Researcher: The target is ketopantoate hydroxymethyltransferase from Paenibacillus larvae.

Target sequence: MIATAFLNEVAGYAADRIGKVVLNGEYEVENVQKTLNEHVINLEYMVPKGAVENIHTIEVKATDGGLISKNEVFIPITSDTVIKQTLFVEEV

Starting minibinder: NNKNMTELSKKLLEWKEMGIRIKNAGAEPSDKEEPYVEYRFRGFTVLMPGSKKKKADKLAKELQEAIDNGKYKTKDEIRAAADRYMFEALQ

Folding the sequences together gives this model.
Amino acid sequence: MIATAFLNEVAGYAADRIGKVVLNGEYEVENVQKTLNEHVINLEYMVPKGAVENIHTIEVKATDGGLISKNEVFIPITSDTVIKQTLFVEEV
Amino acid sequence: NNKNMTELSKKLLEWKEMGIRIKNAGAEPSDKEEPYVEYRFRGFTVLMPGSKKKKADKLAKELQEAIDNGKYKTKDEIRAAADRYMFEALQ
Repeated sequence: MIATAFLNEVAGYAADRIGKVVLNGEYEVENVQKTLNEHVINLEYMVPKGAVENIHTIEVKATDGGLISKNEVFIPITSDTVIKQTLFVEEV
Repeated sequence: NNKNMTELSKKLLEWKEMGIRIKNAGAEPSDKEEPYVEYRFRGFTVLMPGSKKKKADKLAKELQEAIDNGKYKTKDEIRAAADRYMFEALQ
């Protein structure tokens, strides 16, 4: 069992280094808002109408370009849309 | 190119060896007046506006039946079919 305090430290380290969100391998999102609550990282960002027709891939990358997470979705963007995304640190 | 492995990437590997991972719990629209409806196909998530729920439910059911009947077998086939079905639901 890994101590919760350590998982929170891991989340803090990772959150500090999140630098960008890339949609569909191409569209780099501006002004990603990050909040940290214990081992939970919340990202919030706006996708303008016309930037993409739909989101099919979301990559979260570190400021130095390292990939943190990638997931496949289908989210239609028919108007300016705020996306809330949740990452969390867990023992496996 | 591996010479340029980021410091965070090195940490992610160390944490993985310790049994720690960063999990993506999901992404969703948060500023819309209507709720979004969720569908899942082979590990990817479809979110559709609630105003399209009836059409999306019907098309998602048809897609799942086609998958169950073997019309679409690979992940790529299922993804491509899902894109077509859900785009139709938006119309």

Modeller: All structures and outcomes here are predicted rather than measured, and real binding may differ.

Researcher: On the binder's strands, I22 rests against target L87, while L47 touches target I75 and pairs backbones with F74. How would I22→A with L47→S change engagement?

Modeller: It greatly weakens predicted engagement, so the start remains the working design. No reliable bound arrangement emerges. Lost hydrophobic packing is a likely cause, though neither swap is isolated.

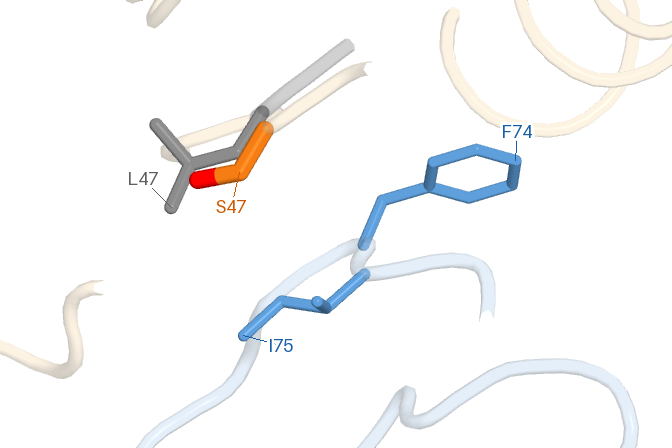
L47→S beside target F74 and I75, with the old side chain gray, the new one orange and target residues blue. Only one of the repeated predictions is pictured each time, with dashes for its possible hydrogen bonds; the description keeps to bonds found in a majority of the models.

Researcher: S9, in the binder's first helix, grazes target G66. Does the S9→T mutant bind more tightly?

Modeller: No, predicted binding is essentially unchanged, and serine stays. Threonine also only grazes G66, so its extra methyl probably finds little to grip.

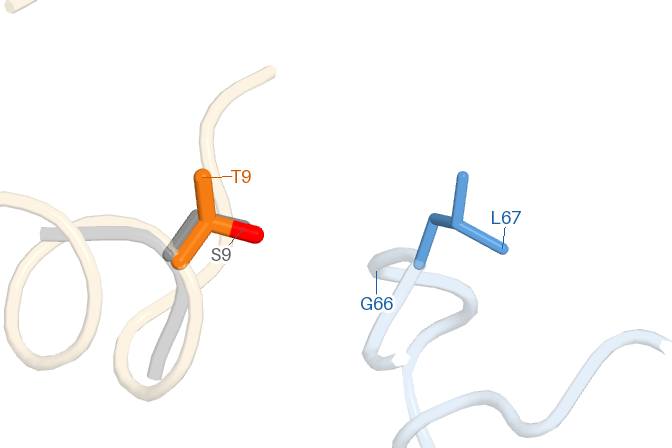
S9→T near target G66 and L67.

Researcher: Target F74 lies against binder strand residue V46 and brushes binder helix residue D83. Is V46→R with D83→L worse than the working design?

Modeller: Yes, it is predicted to be far worse and is dropped. Its placement on the target becomes uncertain. A charge beside that aromatic ring may be costly, but either swap could contribute.

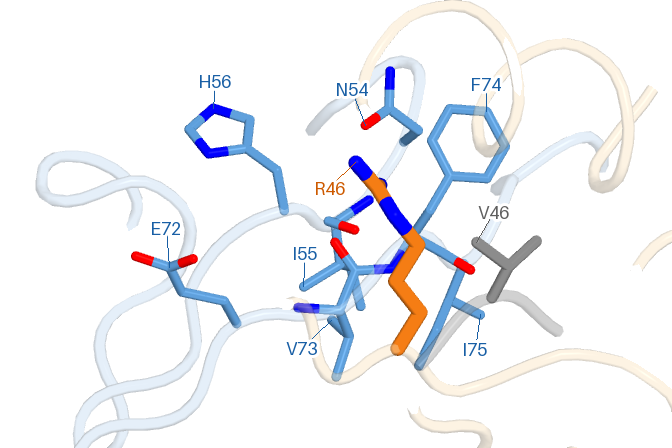
V46→R laid onto the earlier pose, near target H56, E72 and F74.

Researcher: Binder helix residue L8 touches target Y13, R17 and I68. The binder's strand residue D31 meets target T81 and hydrogen-bonds to V82's backbone. Weaker or stronger with L8→F and D31→T?

Modeller: Much stronger in the prediction, and both swaps enter the working design. F8 keeps leucine's partners and adds target A14, A62 and a backbone hydrogen bond to D64, while T31 retains only T81. The ring plausibly fills its pocket better, although the swaps cannot be credited separately.

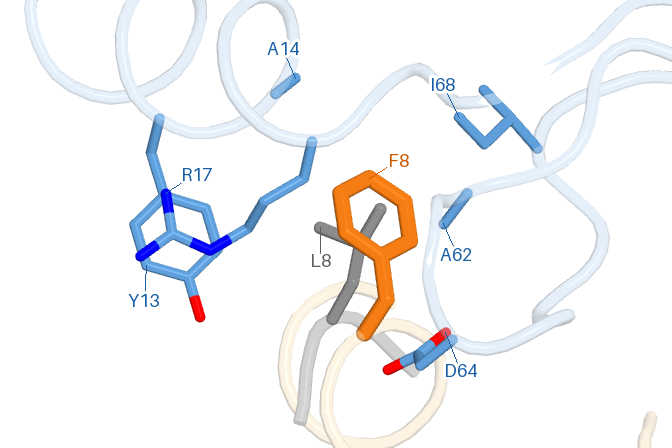
L8→F among target Y13, A14, R17, A62, D64 and I68.

Researcher: On the binder's first strand, R21 forms a salt bridge with target E90, which binder K23 also touches. Does R21→Q with K23→V enhance binding?

Modeller: No, it reduces predicted binding and is set aside. Backbone pairing survives and V23 adds packing against target F88, but Q21 replaces the salt bridge with a hydrogen bond. The acidic E90 probably prefers positive neighbors.

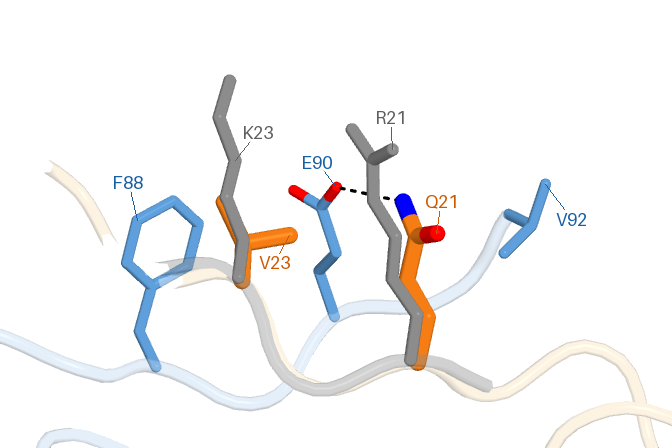
R21→Q and K23→V beside target F88, E90 and V92.

Researcher: Y36, on the binder's second strand, touches target I75 and P76 and hydrogen-bonds to P76's backbone. How would Y36→I change engagement?

Modeller: It sharply weakens modelled engagement, so tyrosine stays. Isoleucine makes no lasting target contact, presumably because it lacks the ring's reach and the hydroxyl.

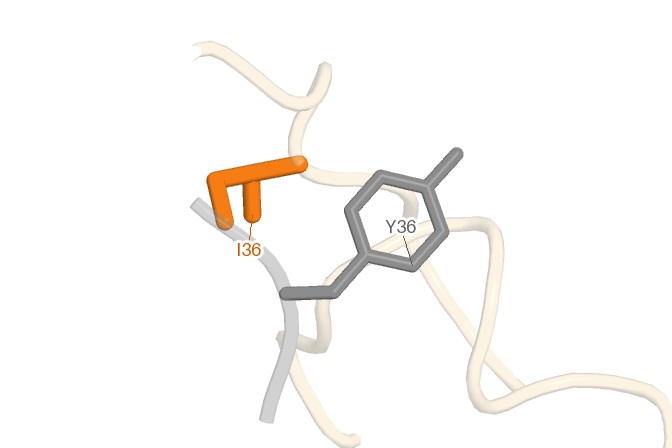
Y36→I, with the old binder laid onto the new pose and no target residue close enough to draw.

Researcher: Binder loop residue E33 skims target S79. Does E33→R bind more tightly when paired with Y36→R, which replaces the ring against target P76?

Modeller: No, predicted binding is far weaker, and neither is kept. Neither arginine holds on to the target. Losing tyrosine could be enough to explain this, given the isoleucine mutant.

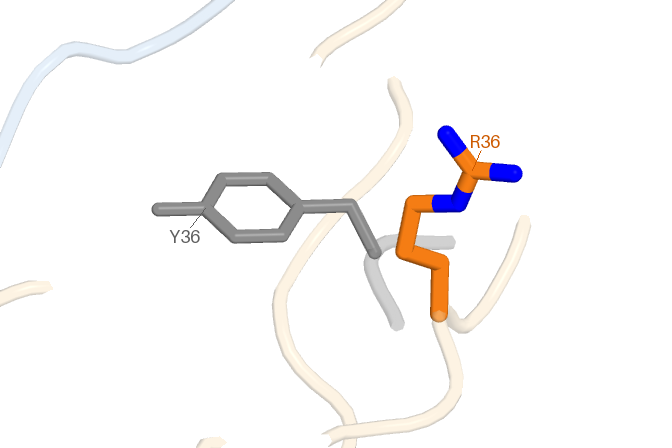
Y36→R, with the old binder laid onto the new pose and no target residue within drawing range.

Researcher: Binder loop residue T6 hydrogen-bonds to target D64 and touches G66, while the binder's helical W15 covers target V10 and Y13. Is T6→N with W15→E worse?

Modeller: Yes, computed binding is worse, so both are dropped. Neither new residue keeps a steady contact, and binder F8 loses target Y13 and A14. The first helix seems to loosen, perhaps partly because glutamate suits that nonpolar patch poorly.

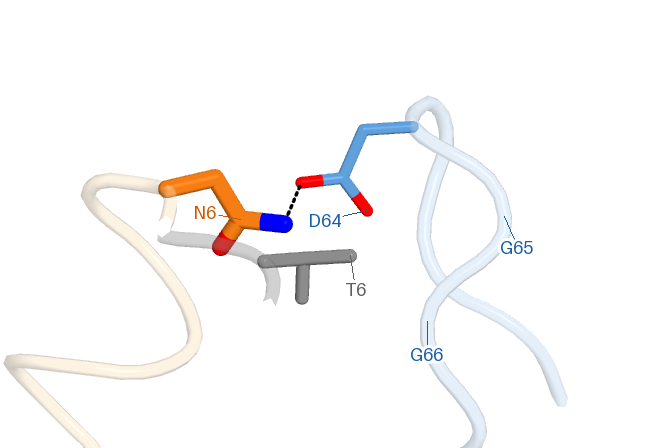
T6→N near target D64, G65 and G66.

Researcher: Binder strand residue I20 nestles among target I2, F6, L7 and V10, and binder V46 meets target F74. Weaker or stronger with I20→W and V46→F?

Modeller: Much weaker by prediction, so the working design stands. W20 loses V10 and reaches target V89, E90 and E91, while F46 still meets F74. One or both rings may be too bulky for a snug fit.

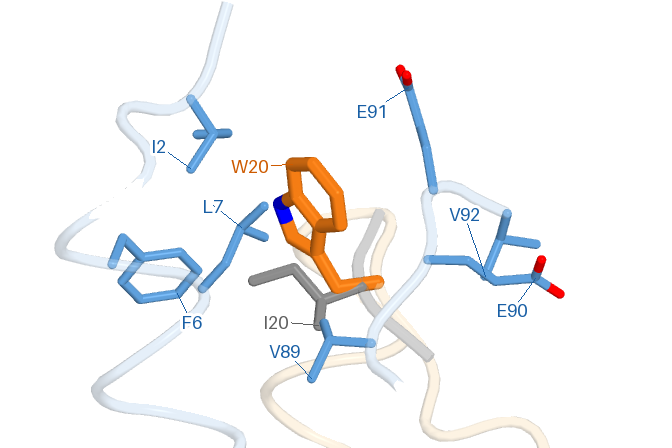
I20→W among target I2, F6, L7, V89, E90 and E91.

Researcher: P29, in the binder's first strand, leans on target I75. Does P29→A enhance binding?

Modeller: Yes, it enhances predicted binding and is carried forward. Alanine only brushes target I75, T81, V82 and I83, so its own contacts don't explain the gain. Removing proline may relax the strand, and elsewhere binder F44 picks up target V73 and F74.

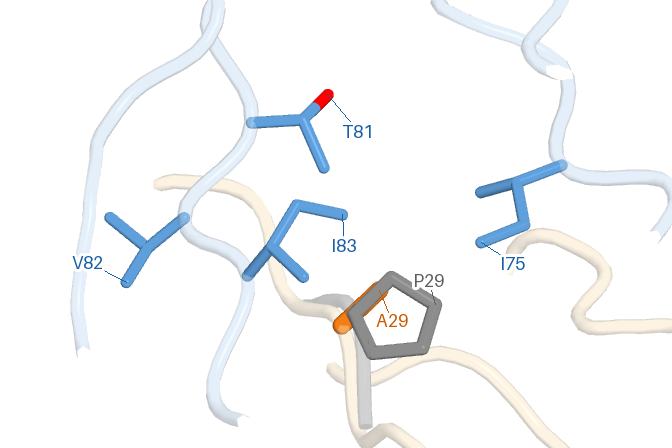
P29→A near target I75, T81, V82 and I83.

Researcher: Binder I22 now touches target I68, and binder Y36 meets target I75, P76 and T81. How would I22→M with Y36→M change engagement?

Modeller: It weakens expected engagement and is not kept. M22 shifts to target A14 and L87, while M36 retains only I75. Losing tyrosine's packing and hydrogen bond probably contributes.

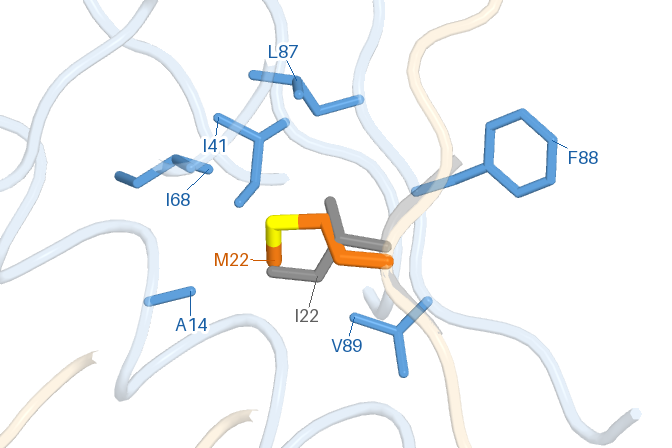
I22→M near target A14, I68 and L87.

Researcher: Suppose I22→M, beside target I68, comes with W15→Y, where tryptophan covers target V10 and Y13. Does that mutant bind more tightly?

Modeller: No, modelled binding is far weaker, and both originals stay. Y15 keeps the same partners, and M22 again moves to target A14 and L87. Both M22 mutants lose ground, hinting that branched isoleucine fits better, but the contacts don't explain so large a drop.

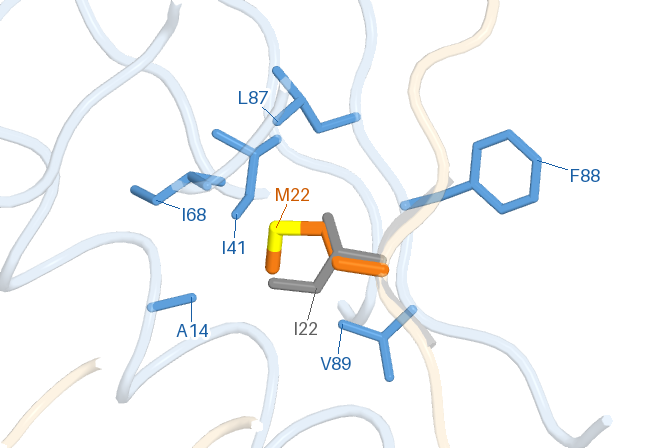
I22→M with target A14, I41, I68 and L87.

Researcher: Binder Y36 and L47 both touch target I75, and they hydrogen-bond to target P76 and F74 respectively. Is Y36→R with L47→A worse?

Modeller: Yes, far worse in the prediction, so it is discarded. R36 bonds to P76's backbone but lacks tyrosine's packing, while A47 keeps leucine's contacts with a smaller side chain. Hydrogen bonds alone apparently cannot replace nonpolar bulk here.

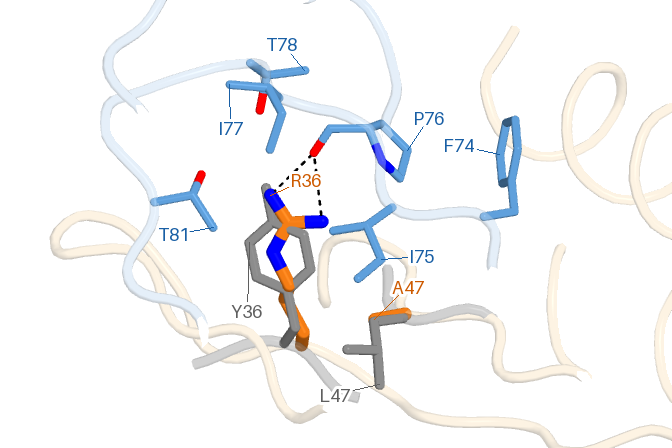
Y36→R and L47→A beside target F74, I75, P76 and T81.

Researcher: On the binder's strands, G26 skims target K84, Q85 and T86, and F44 lies across target E72, V73 and F74. Weaker or stronger with G26→T and F44→V?

Modeller: Much weaker, as modelled, and neither is adopted. T26 has no stable contact, V44 keeps only F74, and binder T45 loses its backbone bond to F74. Either crowding at position 26 or the missing ring could disturb strand pairing.

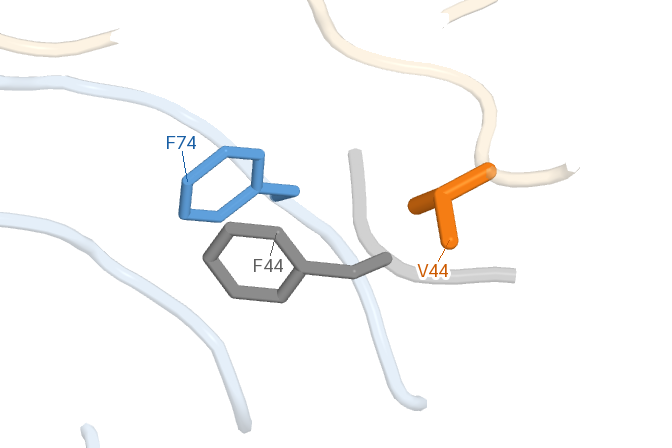
F44→V near target F74, with the old binder laid onto the new pose.

Researcher: Binder strand residue P49 grazes target P76 and T78. R79, in the binder's third helix, forms a salt bridge with target E72 and bonds to H56's backbone. Does P49→E with R79→H enhance binding?

Modeller: No, it greatly reduces predicted binding and is dropped. Both positions lose touch with the target. The missing arginine contacts or a change in strand shape without proline might be responsible.

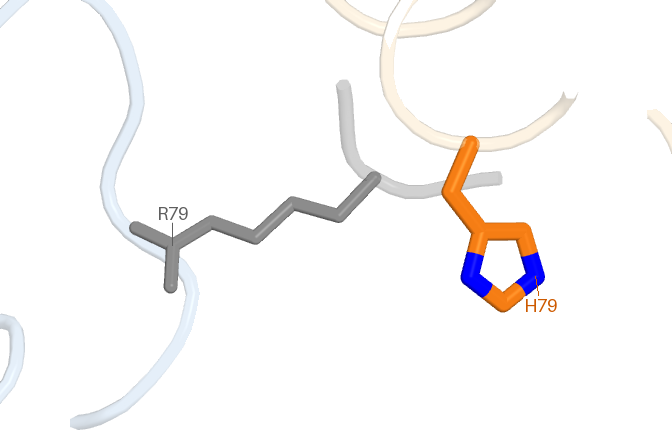
R79→H, with the old binder laid onto the new pose and no target residue near enough to show.

Researcher: Binder strand residue A27 brushes target I83, K84 and Q85, while the binder's helical A82 has no regular partner. How would A27→F with A82→I change engagement?

Modeller: It strengthens predicted engagement, and both join the working design. F27 settles against target I58, N71, V73 and Q85, and I82 reaches target F74. Each plausibly fills space that alanine leaves empty, though their shares are unknown.

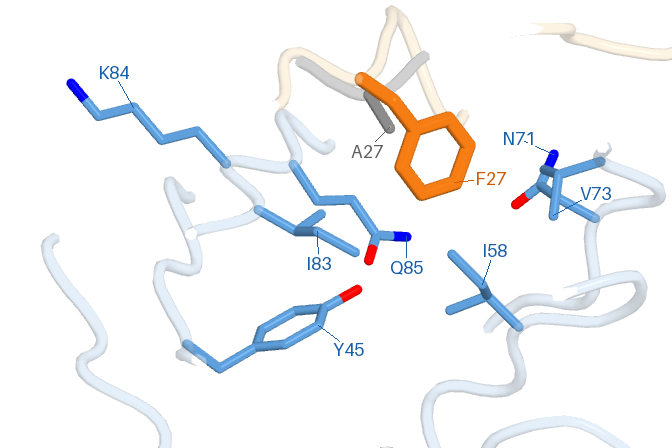
A27→F among target I58, N71, V73 and Q85.

Researcher: With binder I82 resting against target F74, does the I82→V mutant bind more tightly?

Modeller: No, computed binding is essentially unchanged, so isoleucine stays. Valine scarcely reaches F74, suggesting that this particular contact adds little.

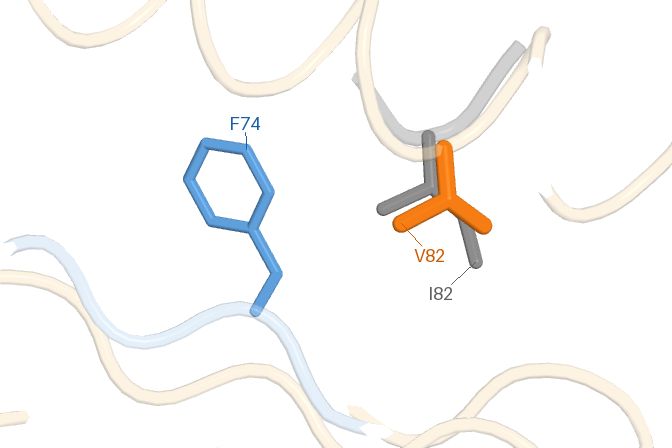
I82→V beside target F74.

Researcher: Binder A25 pairs backbones with target T86 and touches F88, while binder R79 bonds to target H56, E72 and V73. Is A25→L with R79→L worse?

Modeller: No, they are predicted to be comparable, and the working design stays. L25 keeps alanine's contacts, while L79 simply rests against E72. Arginine's polar bonds may be dispensable, unless the leucines offset their loss.

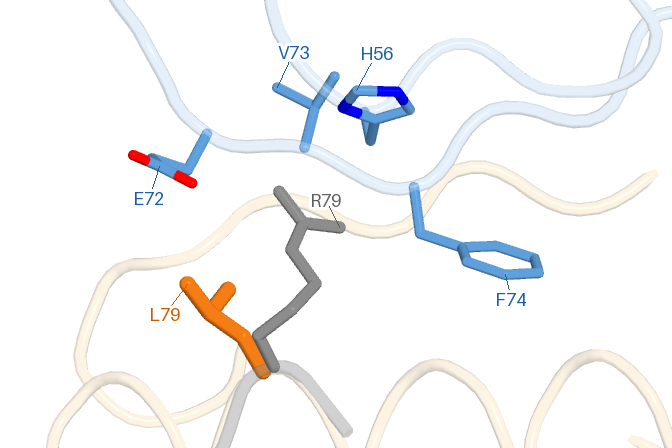
R79→L near target H56, E72, V73 and F74.

Researcher: Which design ranks highest overall?

Modeller: The one carrying L8→F, A27→F, P29→A, D31→T and A82→I, which is predicted to bind far better than the start.

Its sequence: NNKNMTEFSKKLLEWKEMGIRIKNAGFEASTKEEPYVEYRFRGFTVLMPGSKKKKADKLAKELQEAIDNGKYKTKDEIRAAIDRYMFEALQ

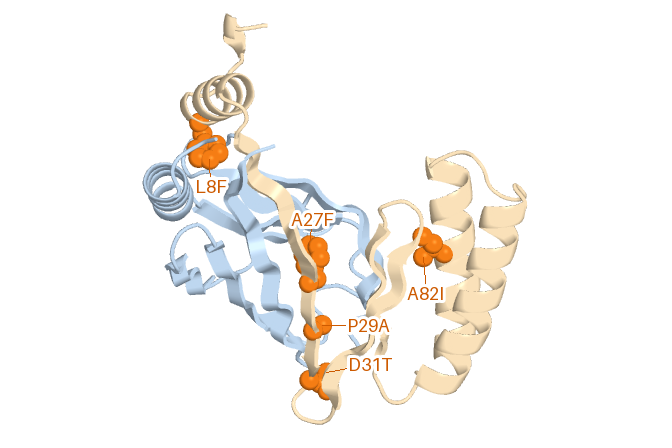
The final complex, with the target pale blue, the binder pale orange and side chains that differ from the start as orange spheres.

Researcher: What does this target want from a binder?

Modeller: The predictions favor binder strands that pair with two stretches of target backbone, V82 to V92 and E72 to F74, supported by well-fitted nonpolar side chains. The clearest single-swap preferences are tyrosine at binder position 36, which both packs and hydrogen-bonds at target P76, and alanine over proline at 29.

Paired swaps suggest aromatic rings at binder positions 8 and 15 for the helix around target Y13, and at 27 and 44 for the target's strands. They also favor keeping the binder's branched I20, I22, V46 and L47, with positive charge facing target E90. Binder positions 9 and 82 accept conservative swaps, and 25 and 79 tolerate leucine together.

Above all, the predictions argue against replacing Y36. Less certainly, because these swaps come in pairs, they disfavor charge at binder positions 15, 46 or 49, large rings at 20 and 46, threonine at 26, and smaller side chains at 22, 44 or 47.